Interviewer: What surface does the binder cover?

Designer: A mainly helical face of the sporulation transcriptional regulator SpoIIID, with aromatic and aliphatic side chains flanked by charged ones. All structures and binding effects here come from computation, not experiment.

Interviewer: The target sequence is MHDYIKERTVKIGKHVVETRKTVRTIAKEFGVSKSTVHKDLTERLPEINPELANQVKEVLEYHKAIRHLRGGEATRKKYKIEPKQEEQEESTVKPVG

The starting nanobody, our initial template, is QVQLQESGGGLVQPGGSLRLSCAASGRTSGIKAMSWFRQAPGKEREFVAVAMTSSGQTFYADSVQGRFTVSRDDAKNTVYLQMNSLKPEDTAVYYCAIVTADESGELSGYWGQGTQVTVSS

Numbering is sequential along each chain. What does Phe59Leu do?

Designer: Substitutions are always in the binder, and the residues they touch are the target's. Phe59, in CDR2, rests against target Arg20, Val59 and Tyr62. Leucine is expected to reduce affinity sharply. No reliable pose emerges, perhaps because leucine cannot replace a flat ring in that space.

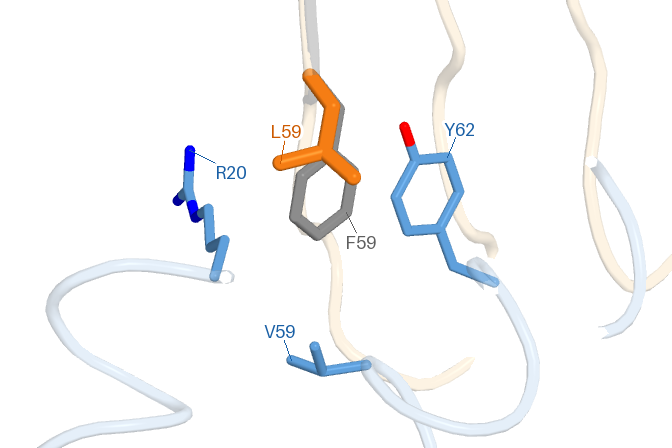
Phe59Leu overlaid near Arg20, Val59 and Tyr62, with the old side chain gray, the new one orange and target residues blue. Each close-up shows one of several predicted models, with close polar atoms joined by dashes; the discussion ignores those that don't recur across predictions.

Interviewer: And Glu106Arg with Gly109Ser, in CDR3?

Designer: Glu106 has no stable contact, and Gly109 grazes Leu69. The predicted effect is positive, so this mutant becomes the template. Arg106 brushes Glu73, and Ser109 brushes His68 and Leu69. The binder shifts, adding contacts from its Val50 to target Ile66 and its Val99 to target His68. That packing may explain the gain, but neither substitution can take sole credit.

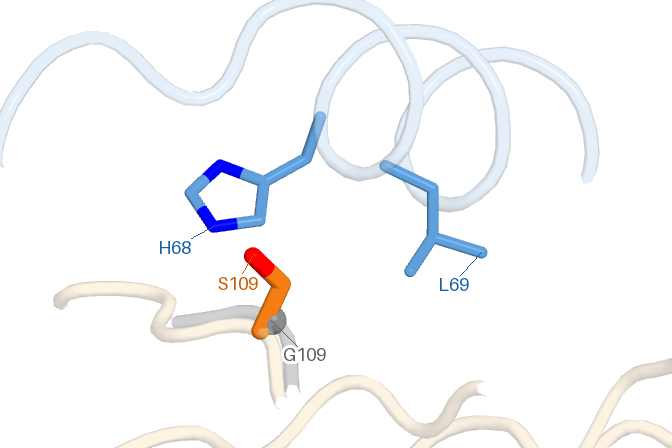
Gly109Ser beside target His68 and Leu69.

Interviewer: What about Phe59His with Ser108Asp?

Designer: Phe59 now lies against Arg20 and Tyr62, while Ser108 skims His68. The pair is expected to reduce affinity greatly. His59 keeps both contacts and hydrogen-bonds to Arg20, and Asp108 makes a backbone hydrogen bond with His68. The contacts don't explain the loss, though burying a more polar ring could be costly.

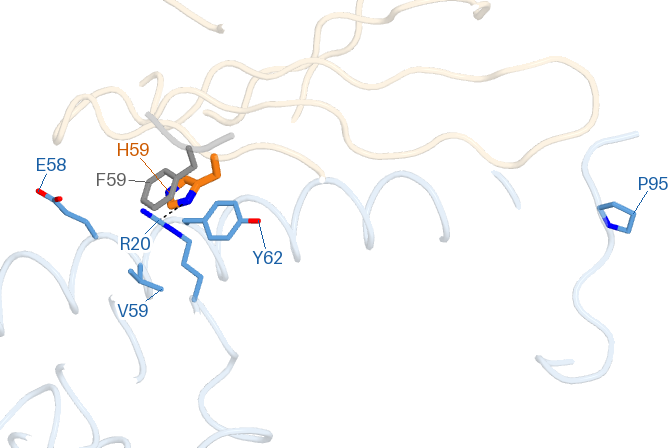
Phe59His near target Arg20, Val59 and Tyr62.

Interviewer: Ile98Val with Arg106Ile?

Designer: Ile98 only grazes Leu69, as Arg106 does Glu73. The predicted effect is neutral, and the template stays. Val98 keeps its light touch, Ile106 has no steady partner, and binder Arg45 gains a salt bridge to target Glu73. Both substituted positions seem peripheral.

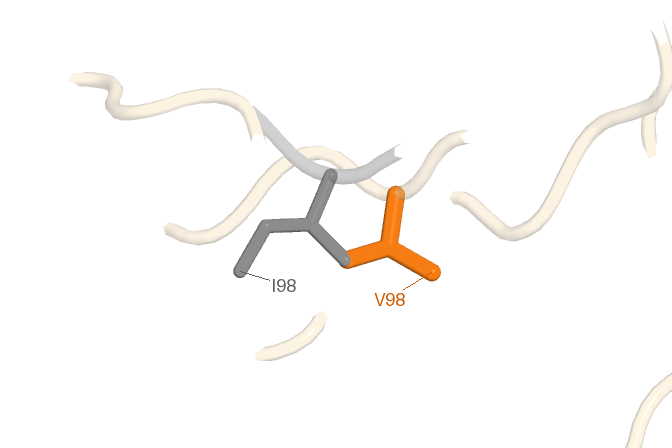
Ile98Val, with no target residue close enough to draw.

Interviewer: How does Ser55Lys with Leu107Arg fare?

Designer: Ser55 sits against Glu58. Leu107 lies on Lys64 and His68, with a backbone hydrogen bond to the latter. Affinity is expected to stay about level. Lys55 still touches Glu58, and Arg107 forms a salt bridge with Glu61 but approaches positively charged Lys64. Attraction and repulsion may cancel.

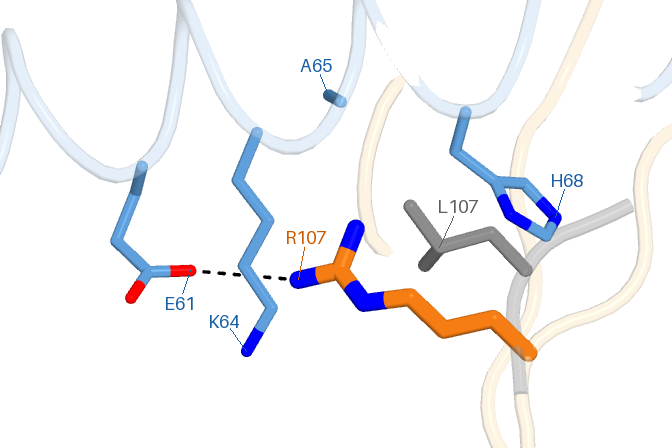
Leu107Arg among target Glu61, Lys64 and His68.

Interviewer: Ser35Asn with Val50Phe?

Designer: Ser35, in CDR1, just reaches Leu69, and Val50 nestles against Tyr62 and Ile66. The predicted effect is strongly negative, with no dependable pose. Both side chains grow, so either could crowd the helix.

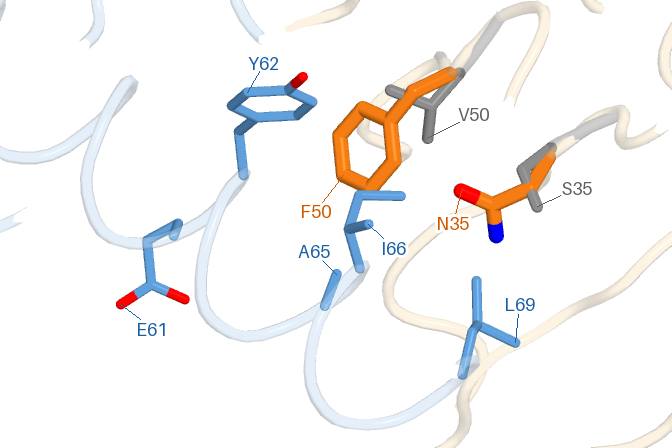
Val50Phe and Ser35Asn overlaid near target Tyr62, Ile66 and Leu69.

Interviewer: And Val50Pro with Phe59Val?

Designer: Both original residues contact Tyr62, with Val50 also meeting Ile66 and Phe59 meeting Arg20. This mutant is expected to reduce affinity severely, and its placement is uncertain. Proline may distort the strand, while valine removes the aromatic ring.

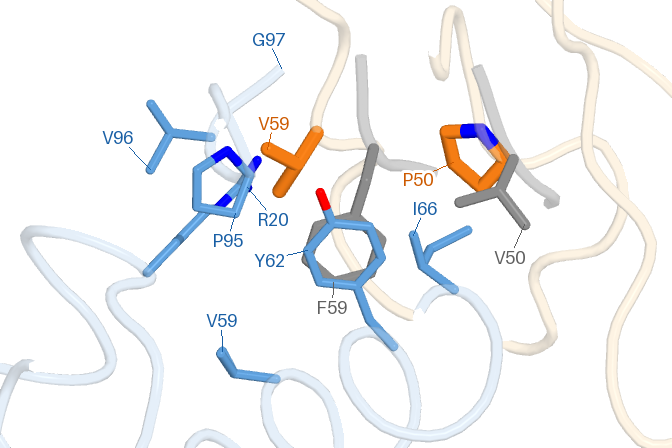
Phe59Val and Val50Pro overlaid near target Arg20, Tyr62 and Ile66.

Interviewer: What does Gln57Asn do?

Designer: Gln57, in CDR2, lightly touches Arg20 and Glu58. Essentially no change in affinity is predicted. The shorter asparagine grazes only Glu58, suggesting that the Arg20 contact contributes little here.

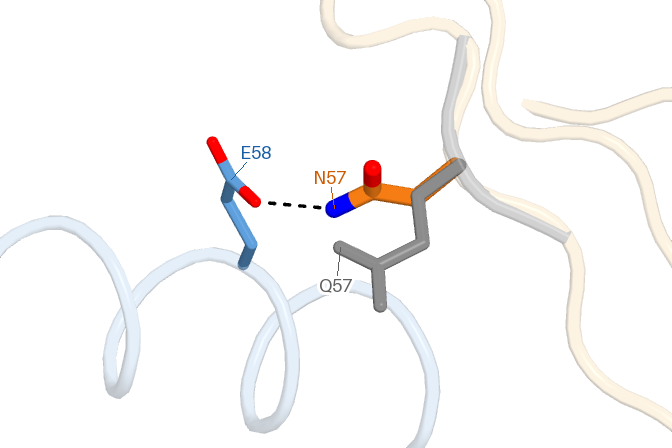
Gln57Asn beside target Glu58.

Interviewer: Lys32Ile with Gln57Met?

Designer: Lys32, in CDR1, has no steady partner, and Gln57 has those same light contacts. The predicted effect is negligible. Ile32 stays free and Met57 settles against Glu58, but binder Val99 loses target His68, possibly an even trade.

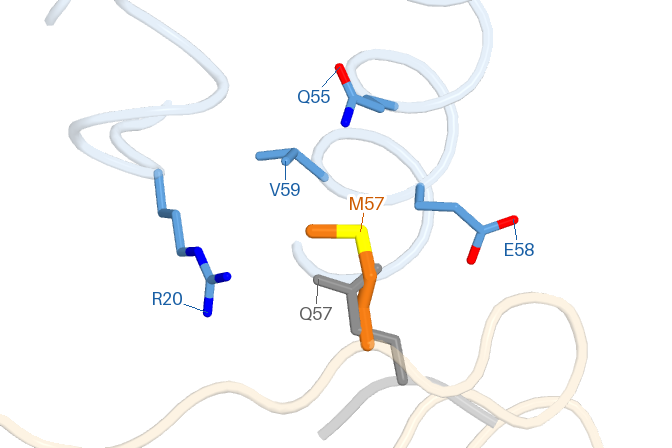
Gln57Met near target Arg20, Gln55 and Glu58.

Interviewer: Phe59Tyr?

Designer: Phe59 lies against Arg20 and Tyr62. With tyrosine, affinity is expected to hold steady, so the template keeps phenylalanine. Both contacts survive a shift in pose, suggesting that the six-membered ring matters and an added hydroxyl is tolerated.

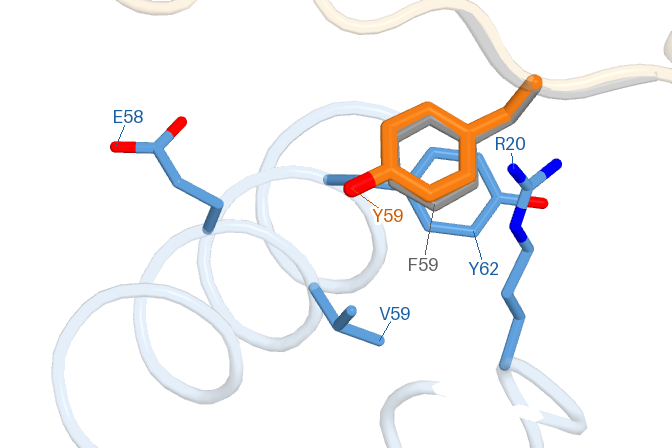
Phe59Tyr near target Arg20, Val59 and Tyr62.

Interviewer: What about Met52Tyr?

Designer: Met52, in CDR2, leans on Glu61 and Tyr62. A strongly negative effect is predicted, and no trustworthy pose is found. Flexible methionine can probably follow the helix surface where a bulky, rigid ring cannot.

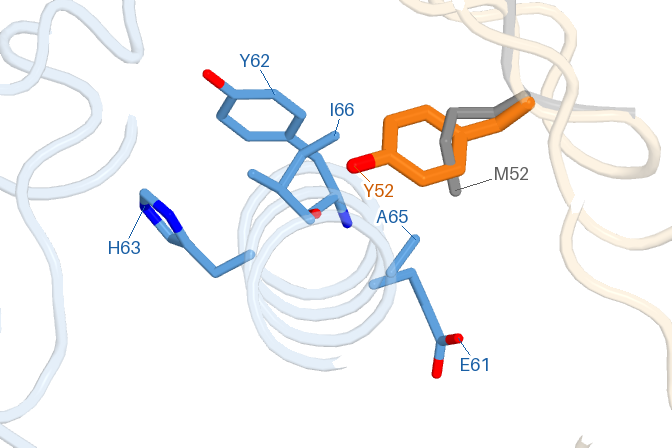
Met52Tyr overlaid near target Glu61, Tyr62 and Ala65.

Interviewer: And Ser55Leu?

Designer: Ser55, in CDR2, contacts just Glu58. Leucine is expected to enhance affinity greatly, and this mutant becomes the template. Leu55 lies against target Gln55 and Glu58. The pose shifts, and binder Ser54, Leu55 and Gly56 all gain backbone hydrogen bonds to Glu58. Binder Met52 also reaches Glu58, although Val99 loses target His68. Leucine probably covers the nonpolar stems of those polar side chains and seats the loop around the glutamate.

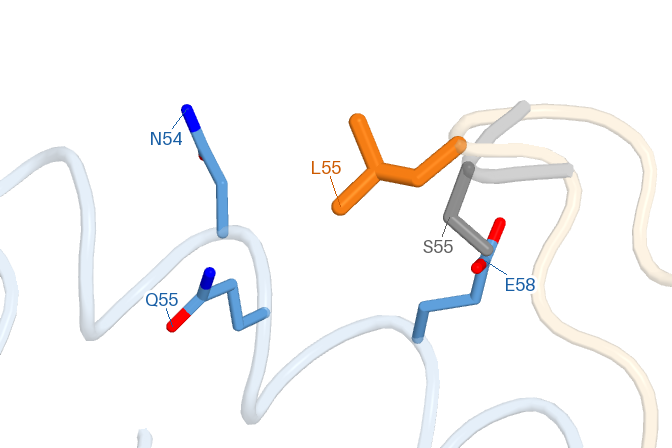
Ser55Leu beside target Asn54, Gln55 and Glu58.

Interviewer: Ser35Arg?

Designer: Ser35 only skims Leu69. The predicted effect is heavily negative, without a credible pose. A long, charged side chain likely has no room beside this hydrophobic patch.

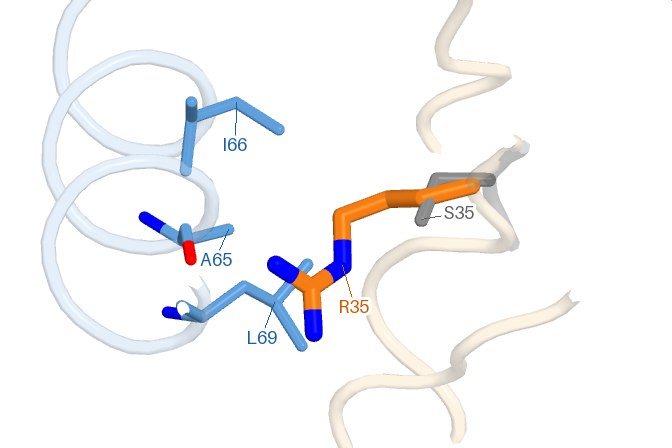
Ser35Arg overlaid near target Ala65, Ile66 and Leu69.

Interviewer: How about Phe59Ser with Ser108Gly?

Designer: In this template, Phe59 contacts Arg20, Val59 and Tyr62, while Ser108 brushes His68 and Glu86. Together the substitutions are expected to reduce affinity markedly. Ser59 touches and hydrogen-bonds to Tyr62 but loses the other two, and Gly108 grazes only His68. The missing ring is the likelier cause, though it isn't isolated here.

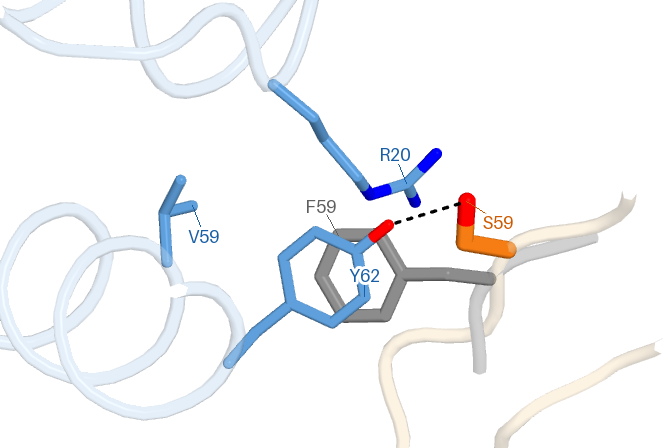
Phe59Ser near target Arg20, Val59 and Tyr62.

Interviewer: Leu55Thr?

Designer: Leu55 rests on Gln55 and Glu58, with a backbone hydrogen bond to the glutamate. The predicted effect is large and negative. Threonine touches only Glu58, without that bond, and binder Gln57 loses hydrogen bonds to target Arg20 and Glu58. A short side chain seems unable to seat the loop as leucine does.

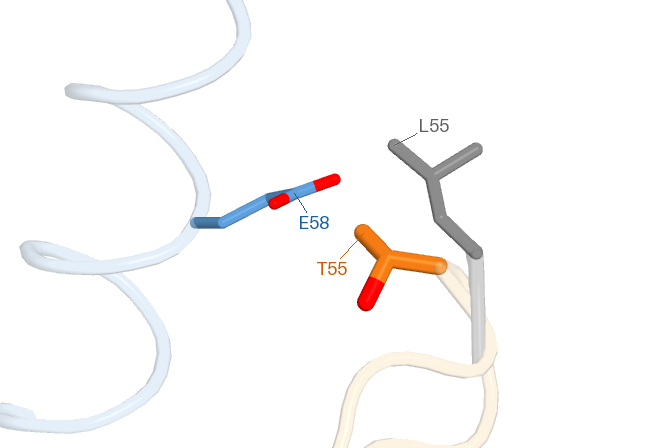
Leu55Thr beside target Glu58.

Interviewer: Phe59Leu with Ser109Arg?

Designer: Phe59 has its three partners, and Ser109 grazes His68 and Leu69. This pair is expected to reduce affinity steeply, leaving no reliable pose. Phe59Leu did that alone, so arginine's part is unknown.

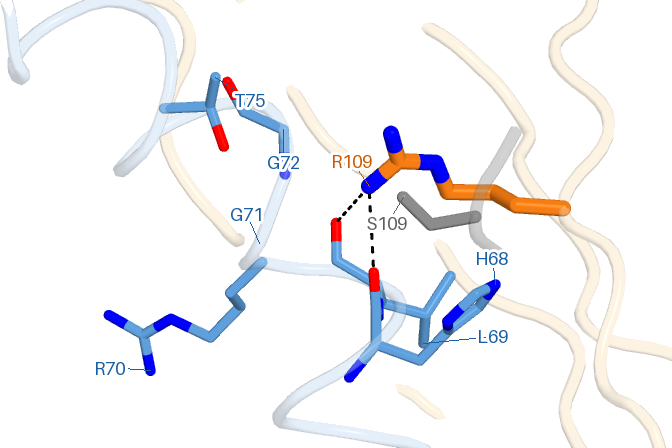
Ser109Arg near target His68, Leu69 and Arg70.

Interviewer: Val50Ala with Leu55Pro?

Designer: Val50 contacts Tyr62 and Ile66, and Leu55 contacts Gln55 and Glu58. The predicted effect is negative. Ala50 keeps only Tyr62, Pro55 has no stable contact, and binder Gly56 loses its backbone bond to target Glu58. Thinner packing could contribute, as could proline's lack of a backbone NH.

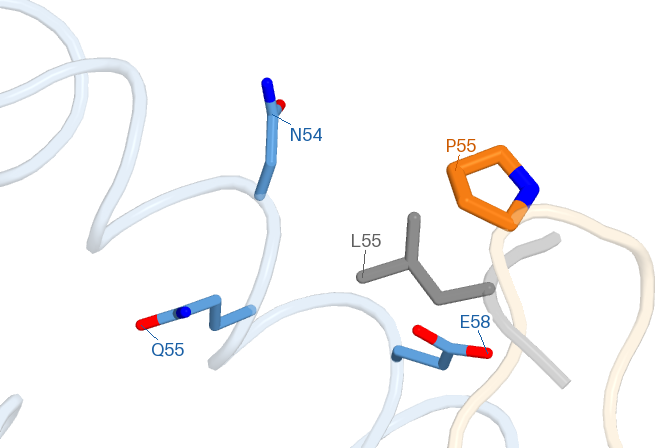
Leu55Pro near target Asn54, Gln55 and Glu58.

Interviewer: Gln57Met with Ser109Gly?

Designer: Gln57 now hydrogen-bonds to Arg20 and Glu58, and Ser109 skims His68 and Leu69. Affinity is expected to be much the same. Met57 loses the side-chain bonds but keeps the packing and backbone bond with Glu58, while Gly109 gains a backbone bond to His68. Backbone contacts may matter more here than side chains.

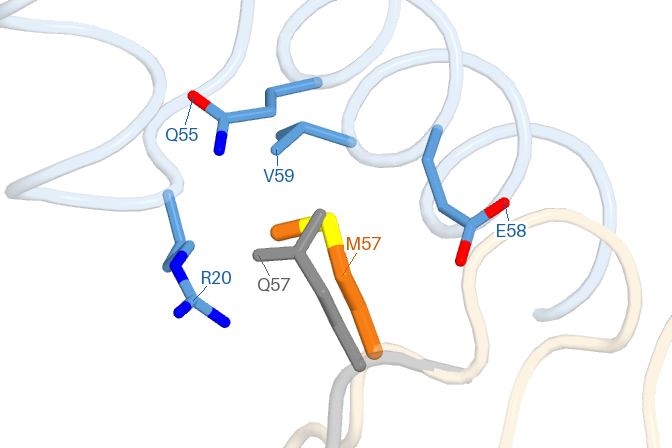
Gln57Met near target Arg20, Gln55 and Glu58.

Interviewer: And Gly105Gln with Tyr110Phe?

Designer: Neither original CDR3 residue touches the target steadily. The predicted effect is neutral. Gln105 brushes Lys64 and Phe110 meets Glu87, contacts probably too peripheral to matter.

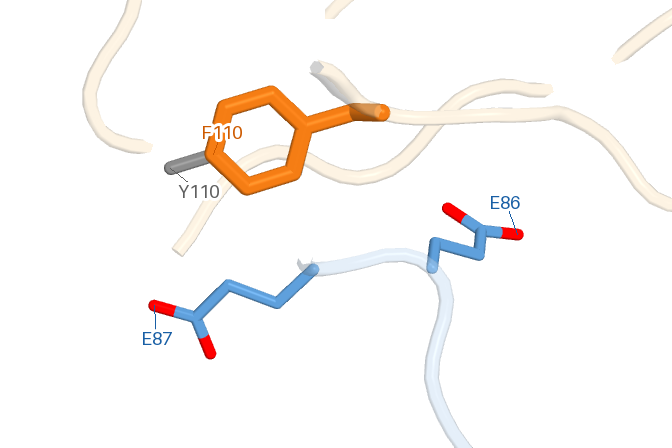
Tyr110Phe near target Glu86 and Glu87.

Interviewer: Which design comes out best overall?

Designer: The template carrying Ser55Leu, Glu106Arg and Gly109Ser. Its interface is confidently modelled, and it is expected to enhance affinity greatly over the start.

Its sequence is QVQLQESGGGLVQPGGSLRLSCAASGRTSGIKAMSWFRQAPGKEREFVAVAMTSLGQTFYADSVQGRFTVSRDDAKNTVYLQMNSLKPEDTAVYYCAIVTADESGRLSSYWGQGTQVTVSS

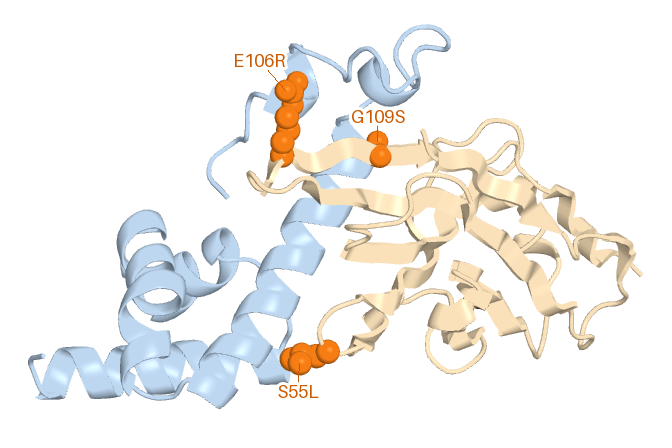
The final complex, with the target pale blue, the binder pale orange and the side chains that differ from the start as orange spheres.

Interviewer: So what does this target want from a binder?

Designer: The predictions favor hydrophobic cover along the helix. Binder Phe37, Phe47, Val50 and Met52 between them cover target Tyr62 and Ile66. Binder Ala97, Val99 and Trp111 surround target Leu69, and Leu107 lies on target Lys64 and His68.

In CDR2, they favor phenylalanine or tyrosine at 59, against target Arg20 and Tyr62, and leucine at 55, with the loop's backbone hydrogen-bonding to target Glu58. Binder position 57 and much of the CDR3 edge appear tolerant.

They disfavor smaller residues at binder position 59, threonine at 55, tyrosine at 52 and arginine at 35. Bulk at 50 and proline at 50 or 55 also look risky, though those appear only in paired substitutions. Extra salt bridges at the rim bring no clear predicted gain.